# Refining an antibody against the delta subunit of a chloroplast ATP synthase

A helical surface that mixes hydrophobic side chains with charges of both signs poses an awkward chemical problem. A binder has to cover the greasy parts while offering partners to any polar groups it takes out of water. Here, an antibody Fv faced such a site on the chloroplastic ATP synthase subunit delta of Cyanidium caldarium. All structures and changes in binding described below were predicted, and none was measured.

Target sequence: MILLLTNSKIIYPYSEALFSIAKDQEKFEVIKNDMELFVTFTKNLNGFKKFLETPLINKNKKIKVVKDVFSKILNSTTLNFISILINKNRIMFVSNISEKYNQLVLKDKSVKLVKIACARQLSEKQAQALSEVLKHKFKCLSVKLIFNIEPELIAGFKIFIESQVIDVSLQGELKEFEWYLTK

Starting antibody: VH: EVQLVESGGGVVQPGGSLRLSCVASGFSSSYGGINWVRQAPGKGLEWVAFVSSYSDLIYYAESVRGRFTISRDDSKNTVFLQMDSLRPEDTAIYYCAKMEFSLNGHGISYYPTHWGQGTLVTVSS VL: QSALTQPASVSGSPGQSITISCTGTSSDIGDSYSVSWYRQHPGEAPKAIIFDGSKRPSGISNRFSGSKFGNTASLTISGLQAEDEADYYCAATEFFDETLFGGGTKVTVL

A model of the two together, with the target as the first chain:
């Protein structure tokens, strides 16, 4: 019960903010590695952990020390976020925030639903190859393909991901798809 | 370009229900946190509800708590506002707005940056 | 309910500068809140003109500037033009959920 309230009032809000900022900056992995590095320092250096968590030391002094140690090691976004955690007396939750951040990144990389409009039905080999290309292109864990046959597409196909459309012709614009489909 | 389009407004009697939709486009992936903000005719802006990415956080204004339900379908880039037990004071233009977070020197701020054009809800007998 | 206080109206002549105040009802607002400003022309959706106290979104004229001191934020419009005639709202956001809006200020260009 107490941990669930801490999740909803502290861990999830801070993690959501870091996730949103990292997404806007396209820095999911940099920030993930930075947060994990910082957390490792707090776990391996008990004196450093105690220094960060004590209410007896001025917040500005803690922030200065962290910036002095980590300014050349951590991305500035990560460093600023950690400084805010210190300023708001939330630094003791940094490990839990890092874990929740990682979970949000994994959810964002989850299964992509991809709609494909084709002139003709693709073979199983072609569909599997297209799925693998799409997984690499969008860096997702898996792809679910939904096919609609549209005979008015004389050749080629259209790919629908969320609200975006990728139109592939037989011309050279998407050679990586063509090598799977024109063999 | 980021675009938000609201729909589902209309005329309804007191005690009735409506479901609003907010469709987001122009994002490269998920569209993040979304607010609903309403504006009664000739009045100011009033925050209504918020939903975070993947619905981990959901908040309501006290005036609508228990009557309105916010939800989202991230596979369709759509946020919904289910409005039940509607009252005349719920009459307003309803906007959806994308929230952005930023780090300032003292904390984390967030604010609505991209607004839809709104959808009118009229509750009258 | 706590609300941000704005003057109901402010007027100025073309070319002049005007300032719109936005005052919180709590001393904590000055340090913890992020203040933003929105312009709304009649029949249109609100448009962000200042965020994070003083930052302008892309495409917003540098005639608009924001500042904050204590519990009061200010929007200054310099070089007042006819198109600046609109309703202006301040907003303060506590980090997680609720956005508090001011009551709005009608700017009139004389």
């Amino acid at each position: 019960m107490i941990l669930l309230l801490t999740n909803s009032k502290i861990i999830y809000p801070y993690s959501e903010a870091l996730f949103s900022i990292a997404k806007d900056q396209e820095k999911f992995e940099v920030i993930k590695n930075d947060m994990e590095l910082f957390v490792t320092f707090t776990k391996n250096l008990n004196g450093f952990k105690k220094f960060l968590e004590t209410p007896l030391i001025n917040k500005n002094k803690k922030i200065k020390v962290v910036k002095d140690v980590f300014s050349k090691i951590l991305n500035s976004t990560t460093l600023n976020f950690i400084s805010i955690l210190i300023n708001k007396n939330r630094i003791m939750f940094v490990s839990n925030i890092s874990e929740k951040y990682n979970q949000l990144v994994l959810k964002d990389k989850s299964v992509k639903l991809v709609k494909i409009a084709c002139a003709r039905q693709l073979s199983e080999k072609q569909a599997q190859a297209l799925s693998e290309v799409l997984k690499h292109k969008f860096k997702c864990l898996s792809v679910k393909l939904i096919f609609n046959i549209e005979p008015e597409l004389i050749a080629g196909f259209k790919i629908f991901i969320e609200s975006q459309v990728i139109d592939v012709s037989l011309q050279g614009e998407l050679k990586e798809f063509e090598w799977y489909l024109t063999k | 370009e980021v675009q938000l389009v609201e729909s589902g407004g209309g005329v309804v009697q007191p005690g009735g229900s409506l479901r609003l939709s907010c469709v987001a486009s122009g994002f490269s992936s998920s569209y993040g946190g979304i607010n609903w903000v309403r504006q009664a005719p000739g009045k100011g802006l009033e925050w209504v509800a918020f939903v975070s990415s993947y619905s981990d956080l959901i908040y309501y204004a006290e005036s609508v708590r228990g009557r309105f339900t916010i939800s989202r379908d991230d596979s369709k880039n759509t946020v919904f506002l289910q409005m039940d037990s509607l009252r005349p004071e719920d009459t307003a233009i309803y906007y959806c707005a994308k929230m952005e977070f930023s780090l300032n020197g003292h904390g984390i701020s967030y604010y609505p940056t991209h607004w839809g054009q709104g959808t009118l809800v009229t509750v009258s007998s | 309910q706590s609300a941000l206080t704005q003057p109901a109206s402010v007027s100025g002549s073309p070319g002049q500068s005007i300032t719109i105040s936005c005052t919180g009802t709590s001393s904590d607002i000055g340090d913890s809140y992020s203040v933003s400003w929105y312009r709304q022309h009649p029949g249109e959706a609100p448009k962000a003109i200042i965020f994070d106290g003083s930052k302008r979104p892309s495409g917003i004229s540098n005639r608009f500037s924001g500042s904050k001191f204590g519990n009061t934020a200010s929007l200054t419009i310099s070089g007042l033009q006819a198109e600046d005639e609109a309703d202006y709202y301040c907003a303060a956001t506590e980090f997680f959920d609720e956005t508090l809006f001011g009551g709005g200020t009608k700017v009139t260009v004389l």

Residues are numbered sequentially along each chain, rather than by an antibody convention. Each design was built on the incumbent, the best design up to that point.

## 1. Heavy-chain Ser30→Asn

Ser30→Asn, in the heavy chain's CDR-H1 loop, was predicted to favor binding. Serine had hydrogen-bonded to target Lys23 through both its backbone and its side chain, whereas asparagine kept only the backbone bond. The contacts did not explain the gain, but they suggested that the hydroxyl was dispensable. This design became the incumbent.

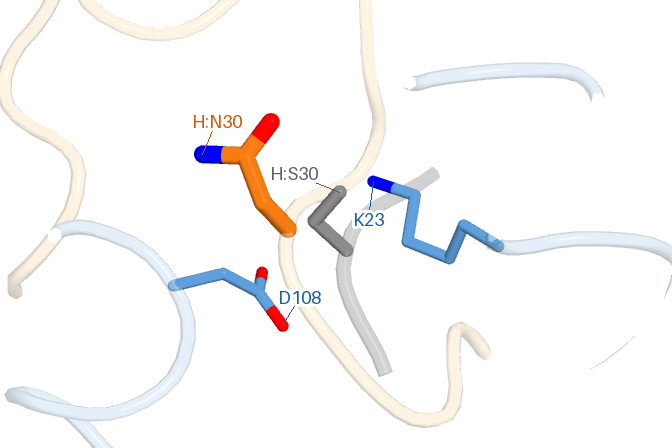
Heavy-chain Ser30→Asn near target Lys23 and Asp108, with the old side chain in gray, the new one in orange and target residues in blue. Throughout, dashed lines are the polar contacts of just the one model drawn; some don't hold up in repeat predictions, and the text doesn't count them.

## 2. Heavy-chain Ser53→Val and Tyr54→Phe

When introduced together into CDR-H2, Ser53→Val and Tyr54→Phe impaired predicted binding. Val53 kept the backbone hydrogen bond to target Glu16 and lay against Glu16 and Phe19, but lost serine's side-chain bond. Phe54 retained tyrosine's packing and added target Leu104, while giving up the hydrogen bonds to Asp108.

Each change removed a hydroxyl from an acidic partner. That was a plausible cost, even though heavy-chain Ser52 picked up a bond to Glu16, but it could not be assigned to either change alone. The incumbent stayed.

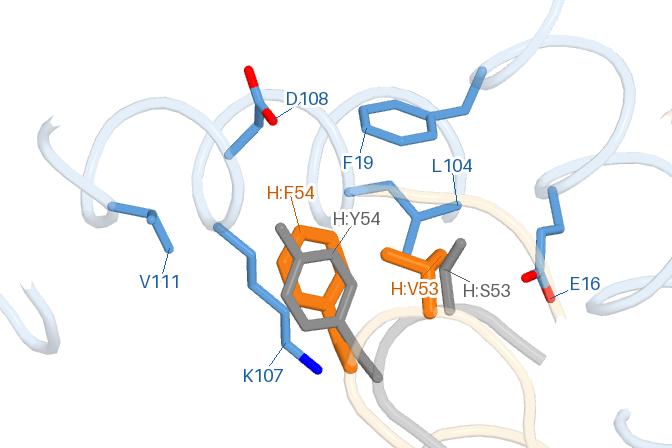
Heavy-chain Ser53→Val and Tyr54→Phe with target residues including Glu16, Phe19 and Asp108.

## 3. Heavy-chain Tyr54→Phe and light-chain Phe96→Trp

In the computational screen, heavy-chain Tyr54→Phe combined with light-chain Phe96→Trp left binding about the same. Phe54 again lacked the bonds to target Asp108. In CDR-L3, Trp96 preserved the packing on target Pro13 and Glu16 and added a hydrogen bond to the Pro13 backbone. The changes might each have been neutral, or they might have cancelled. Neither was carried forward.

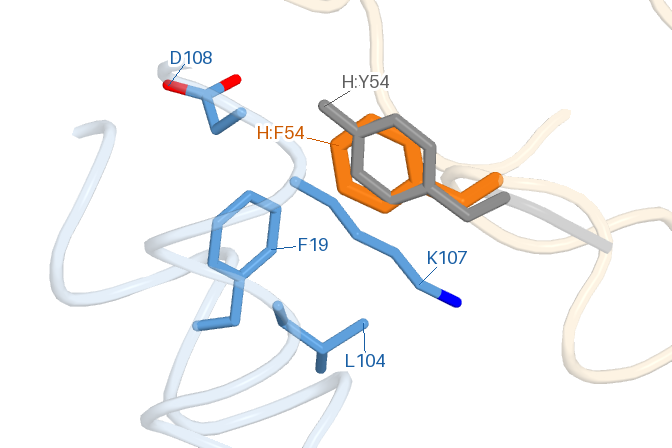
Heavy-chain Tyr54→Phe with target Phe19, Leu104, Lys107 and Asp108.

## 4. Heavy-chain Ser29→Lys and Phe101→Val

For Ser29→Lys paired with Phe101→Val, the predicted effect was favorable. Position 29 in CDR-H1 stayed peripheral, with serine grazing target Lys23 and Asp108 and lysine grazing Lys23 and Glu26. In CDR-H3, valine still covered target Ala17, Ser20 and Ile21 but no longer reached Glu16, against which heavy-chain Leu57 now packed.

A compact hydrophobic residue thus seemed sufficient at position 101, although the gain could not be divided between the changes. Both entered the incumbent.

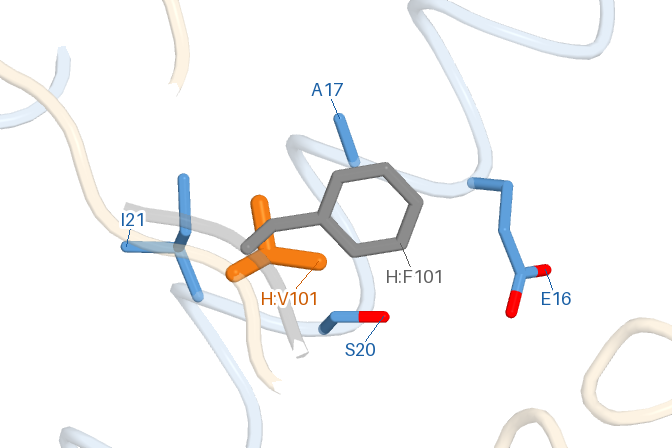
Heavy-chain Phe101→Val with target Glu16, Ala17, Ser20 and Ile21.

## 5. Heavy-chain Lys29→Ile and Asp56→Arg

Together, Lys29→Ile and Asp56→Arg strongly disfavored binding in the model. Ile29 had no stable contact. In CDR-H2, Asp56 had rested against target Tyr12 and Lys100 and formed a salt bridge with that lysine, whereas arginine merely brushed Glu16.

Heavy-chain Ser52, Ser53 and Leu57 also lost packing, while heavy-chain Tyr31 gained contacts. Reversing the charge beside a lysine was the likelier cause of the drop, though it was not tested alone. The pair was discarded.

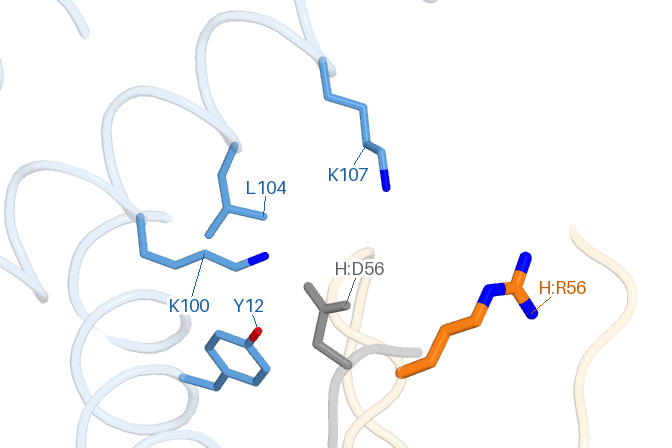
Heavy-chain Asp56→Arg with target Tyr12, Lys100, Leu104 and Lys107.

## 6. Light-chain Ser32→Thr

When placed in CDR-L1, Ser32→Thr had essentially no effect on predicted binding. Neither residue touched the target consistently, so the extra methyl group probably had nothing to bury. The incumbent kept serine.

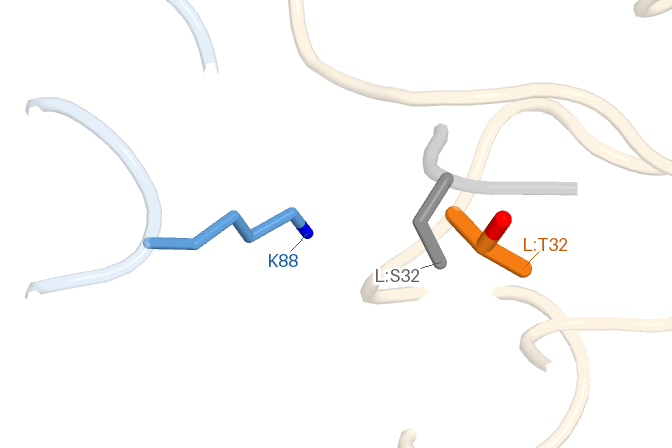
Light-chain Ser32→Thr with target Lys88.

## 7. Heavy-chain Ser52→Ala

Ser52→Ala was predicted to weaken binding. Alanine sat against target Glu16 just as serine had, but its neighbors changed. Heavy-chain Leu57 traded target Glu16 for Ser8, heavy-chain Asp56 left Tyr12, and light-chain Phe96 left Ala17. Serine may therefore have helped to position the surrounding residues, and it was retained.

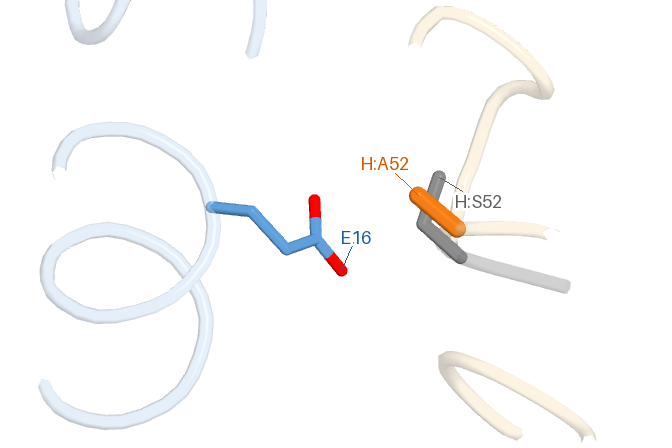
Heavy-chain Ser52→Ala with target Glu16.

## 8. Heavy-chain Asn30→Glu and Tyr54→Asn

The computed verdict on Asn30→Glu with Tyr54→Asn was highly unfavorable. Glu30 replaced the backbone bond to target Lys23 with a salt bridge, but brought its negative charge close to Asp108. Tyr54 had spanned target Phe19, Leu104, Lys107 and Asp108, hydrogen-bonding to the last, while asparagine reached only Leu104.

Repulsion, lost aromatic packing or both could have outweighed the new attractions, which included a salt bridge between light-chain Glu94 and target Lys88. The incumbent stood.

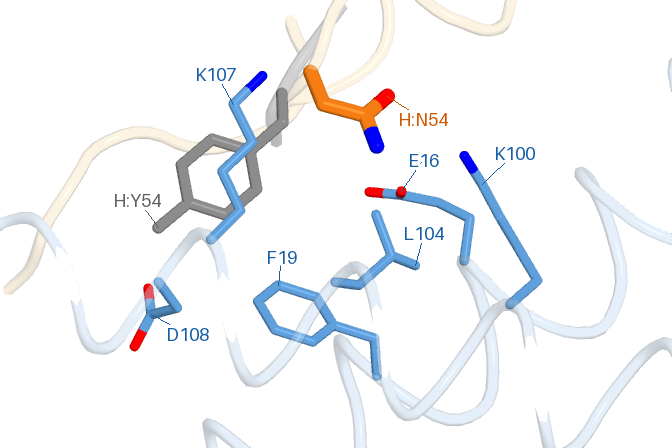
Heavy-chain Tyr54→Asn with target residues including Phe19, Leu104, Lys107 and Asp108.

## 9. Heavy-chain Gly26→Tyr

Within CDR-H1, Gly26→Tyr was predicted to disfavor binding. Neither residue made lasting contact with the target. Elsewhere, heavy-chain Leu57 lost its packing on target Glu16, and heavy-chain Glu100 no longer lay near the like charge of Asp24. These mixed effects gave no clear explanation, though glycine may have allowed a loop shape that tyrosine resisted. Glycine stayed.

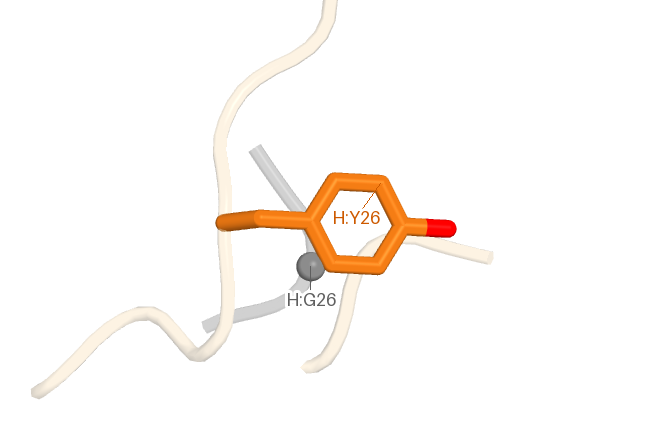
Heavy-chain Gly26→Tyr, with the old binder laid onto the new pose and no target residue close enough to draw.

## 10. Heavy-chain Ser53→Val

Introduced alone, Ser53→Val impaired modelled binding. Serine had bonded to target Glu16 through backbone and side chain while packing against Phe19. Valine made only glancing contact with either, suggesting that a branched, nonpolar group fitted poorly beside the carboxylate. This change could have accounted for at least part of the loss in design 2, and it was dropped.

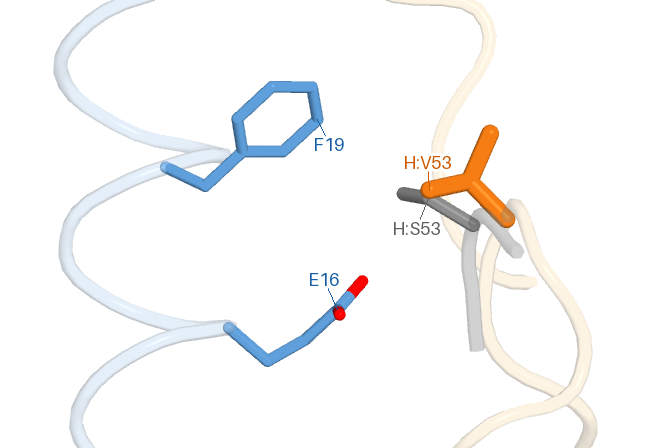
Heavy-chain Ser53→Val with target Glu16 and Phe19.

## 11. Heavy-chain Ser52→Ala and Asp56→Pro

Ser52→Ala together with Asp56→Pro was computed to weaken binding. Ala52 still touched target Glu16, while Pro56 kept Tyr12 but lost Lys100 and the salt bridge.

The antibody also shifted on the target. Heavy-chain Ser53 lost its side-chain bond to Glu16 and its contact with Phe19, and heavy-chain Tyr54 left Lys107. New interactions, including a salt bridge from heavy-chain Lys29 to target Glu26, apparently failed to compensate. Since Ala52 had been unfavorable alone, proline's share was uncertain. Neither change was kept.

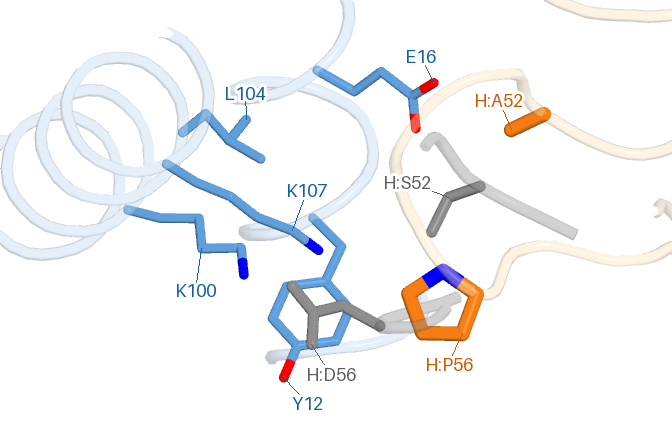
Heavy-chain Ser52→Ala and Asp56→Pro with target residues including Tyr12, Glu16 and Lys100.

## 12. Heavy-chain Tyr59→Arg

For Tyr59→Arg in CDR-H2, the prediction was little or no effect. Both side chains hydrogen-bonded to the backbone of target Ser8, so either long donor seemed adequate. A salt bridge also appeared between heavy-chain Lys98 and target Asp24, with no evident net benefit. The incumbent kept tyrosine.

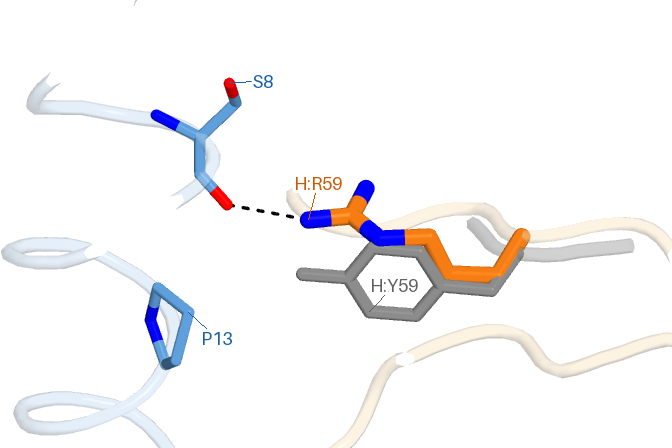
Heavy-chain Tyr59→Arg with target Ser8 and Pro13.

## 13. Heavy-chain Ser52→His

Ser52→His was predicted to disfavor binding severely. Serine had nestled against target Glu16, but the histidine variant could not be placed reliably on the target, so its contacts were unknown. The ring may have been too bulky for the space. Given the alanine result as well, the position seemed to need both small size and a hydroxyl. Serine remained.

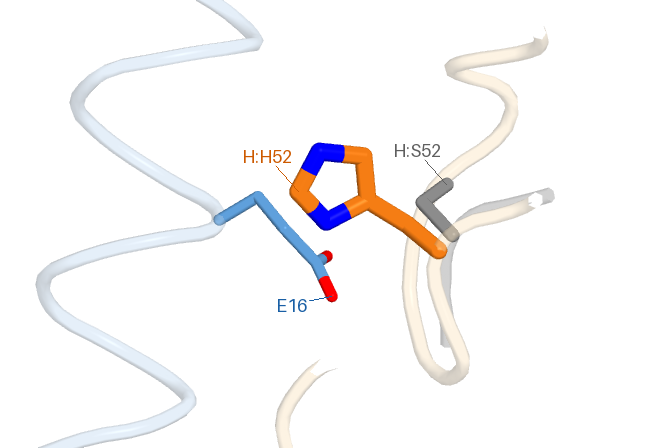
Heavy-chain Ser52→His, with the variant laid onto the earlier design's pose beside target Glu16.

## 14. Light-chain Phe96→Trp

When introduced by itself, Phe96→Trp improved predicted binding. Tryptophan kept phenylalanine's packing on target Pro13, Glu16 and Ala17 and added a hydrogen bond to the Pro13 backbone. Its indole NH offers a donor that phenylalanine lacks, which probably explained the gain.

In hindsight, heavy-chain Tyr54→Phe may have masked this benefit in design 3, although the incumbent had since changed. The Trp96 design became the new incumbent.

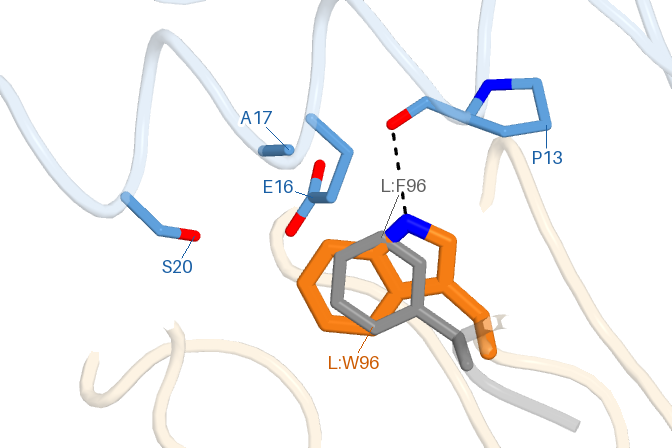
Light-chain Phe96→Trp with target Pro13, Glu16, Ala17 and Ser20.

## 15. Heavy-chain Asp56→Glu

In the calculations, Asp56→Glu weakened binding. Glutamate kept the salt bridge to target Lys100, added one to Lys107 and touched Leu104, but gave up the packing on Tyr12 and Lys100. Meanwhile, heavy-chain Ser53 lost its hydrogen bonds to Glu16 and its contact with Phe19. The longer side chain may have displaced the loop, costing more than the extra ion pair returned. Aspartate was kept.

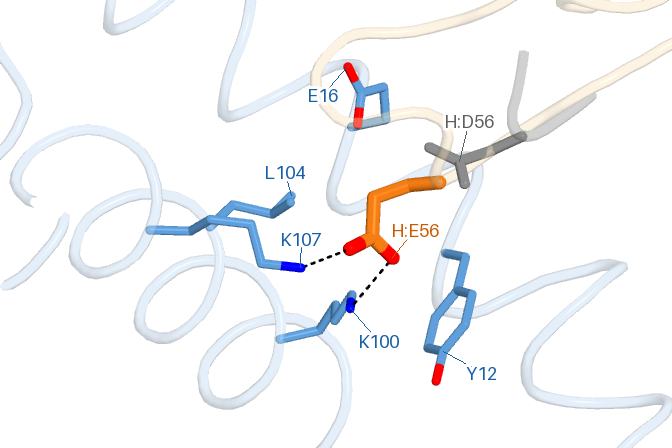
Heavy-chain Asp56→Glu with target Tyr12, Glu16, Lys100, Leu104 and Lys107.

## The resulting antibody

Design 14 was the best overall, carrying heavy-chain Ser29→Lys, Ser30→Asn and Phe101→Val plus light-chain Phe96→Trp. It was predicted to bind far better than the starting antibody, and its interface was modelled with confidence.

Final antibody: VH: EVQLVESGGGVVQPGGSLRLSCVASGFSKNYGGINWVRQAPGKGLEWVAFVSSYSDLIYYAESVRGRFTISRDDSKNTVFLQMDSLRPEDTAIYYCAKMEVSLNGHGISYYPTHWGQGTLVTVSS VL: QSALTQPASVSGSPGQSITISCTGTSSDIGDSYSVSWYRQHPGEAPKAIIFDGSKRPSGISNRFSGSKFGNTASLTISGLQAEDEADYYCAATEFWDETLFGGGTKVTVL

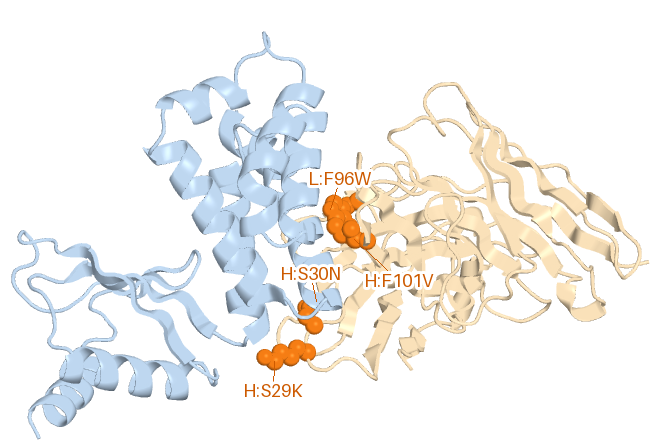
The whole final complex, with the target in pale blue, the binder in pale orange and side chains that differ from the start as orange spheres.

## What the predictions favored at this site

The predictions favored a closely fitted, partly polar heavy-chain CDR-H2. That meant small serines at positions 52 and 53 against target Glu16, a tyrosine at 54 spanning Phe19 to Asp108, and a short acid at 56 facing Lys100. Heavy-chain Leu57 covered target Tyr12, Pro13 and Glu16, and position 59 accepted either tyrosine or arginine as a partner for the Ser8 backbone.

Around target Pro13, they favored an aromatic hydrogen-bond donor, light-chain Trp96. Heavy-chain Asn30 held target Lys23 through its backbone, and heavy-chain Val101 sufficed over Ala17, Ser20 and Ile21. Heavy-chain Leu103 and Ile108 covered the hydrophobic surface around target Ile84, with the heavy-chain His106 backbone bonded to Asn87, though these positions were never varied.

On the heavy chain, the predictions argued against bulk at 52, removing the hydroxyl at 52 or 53, lengthening the acid at 56 and putting tyrosine in place of Gly26. Paired changes also cast doubt on an acid at 30, a small residue at 54, and arginine or proline at 56. No added salt bridge improved a design's predicted binding when it came with the loss of existing CDR-H2 packing and hydrogen bonds.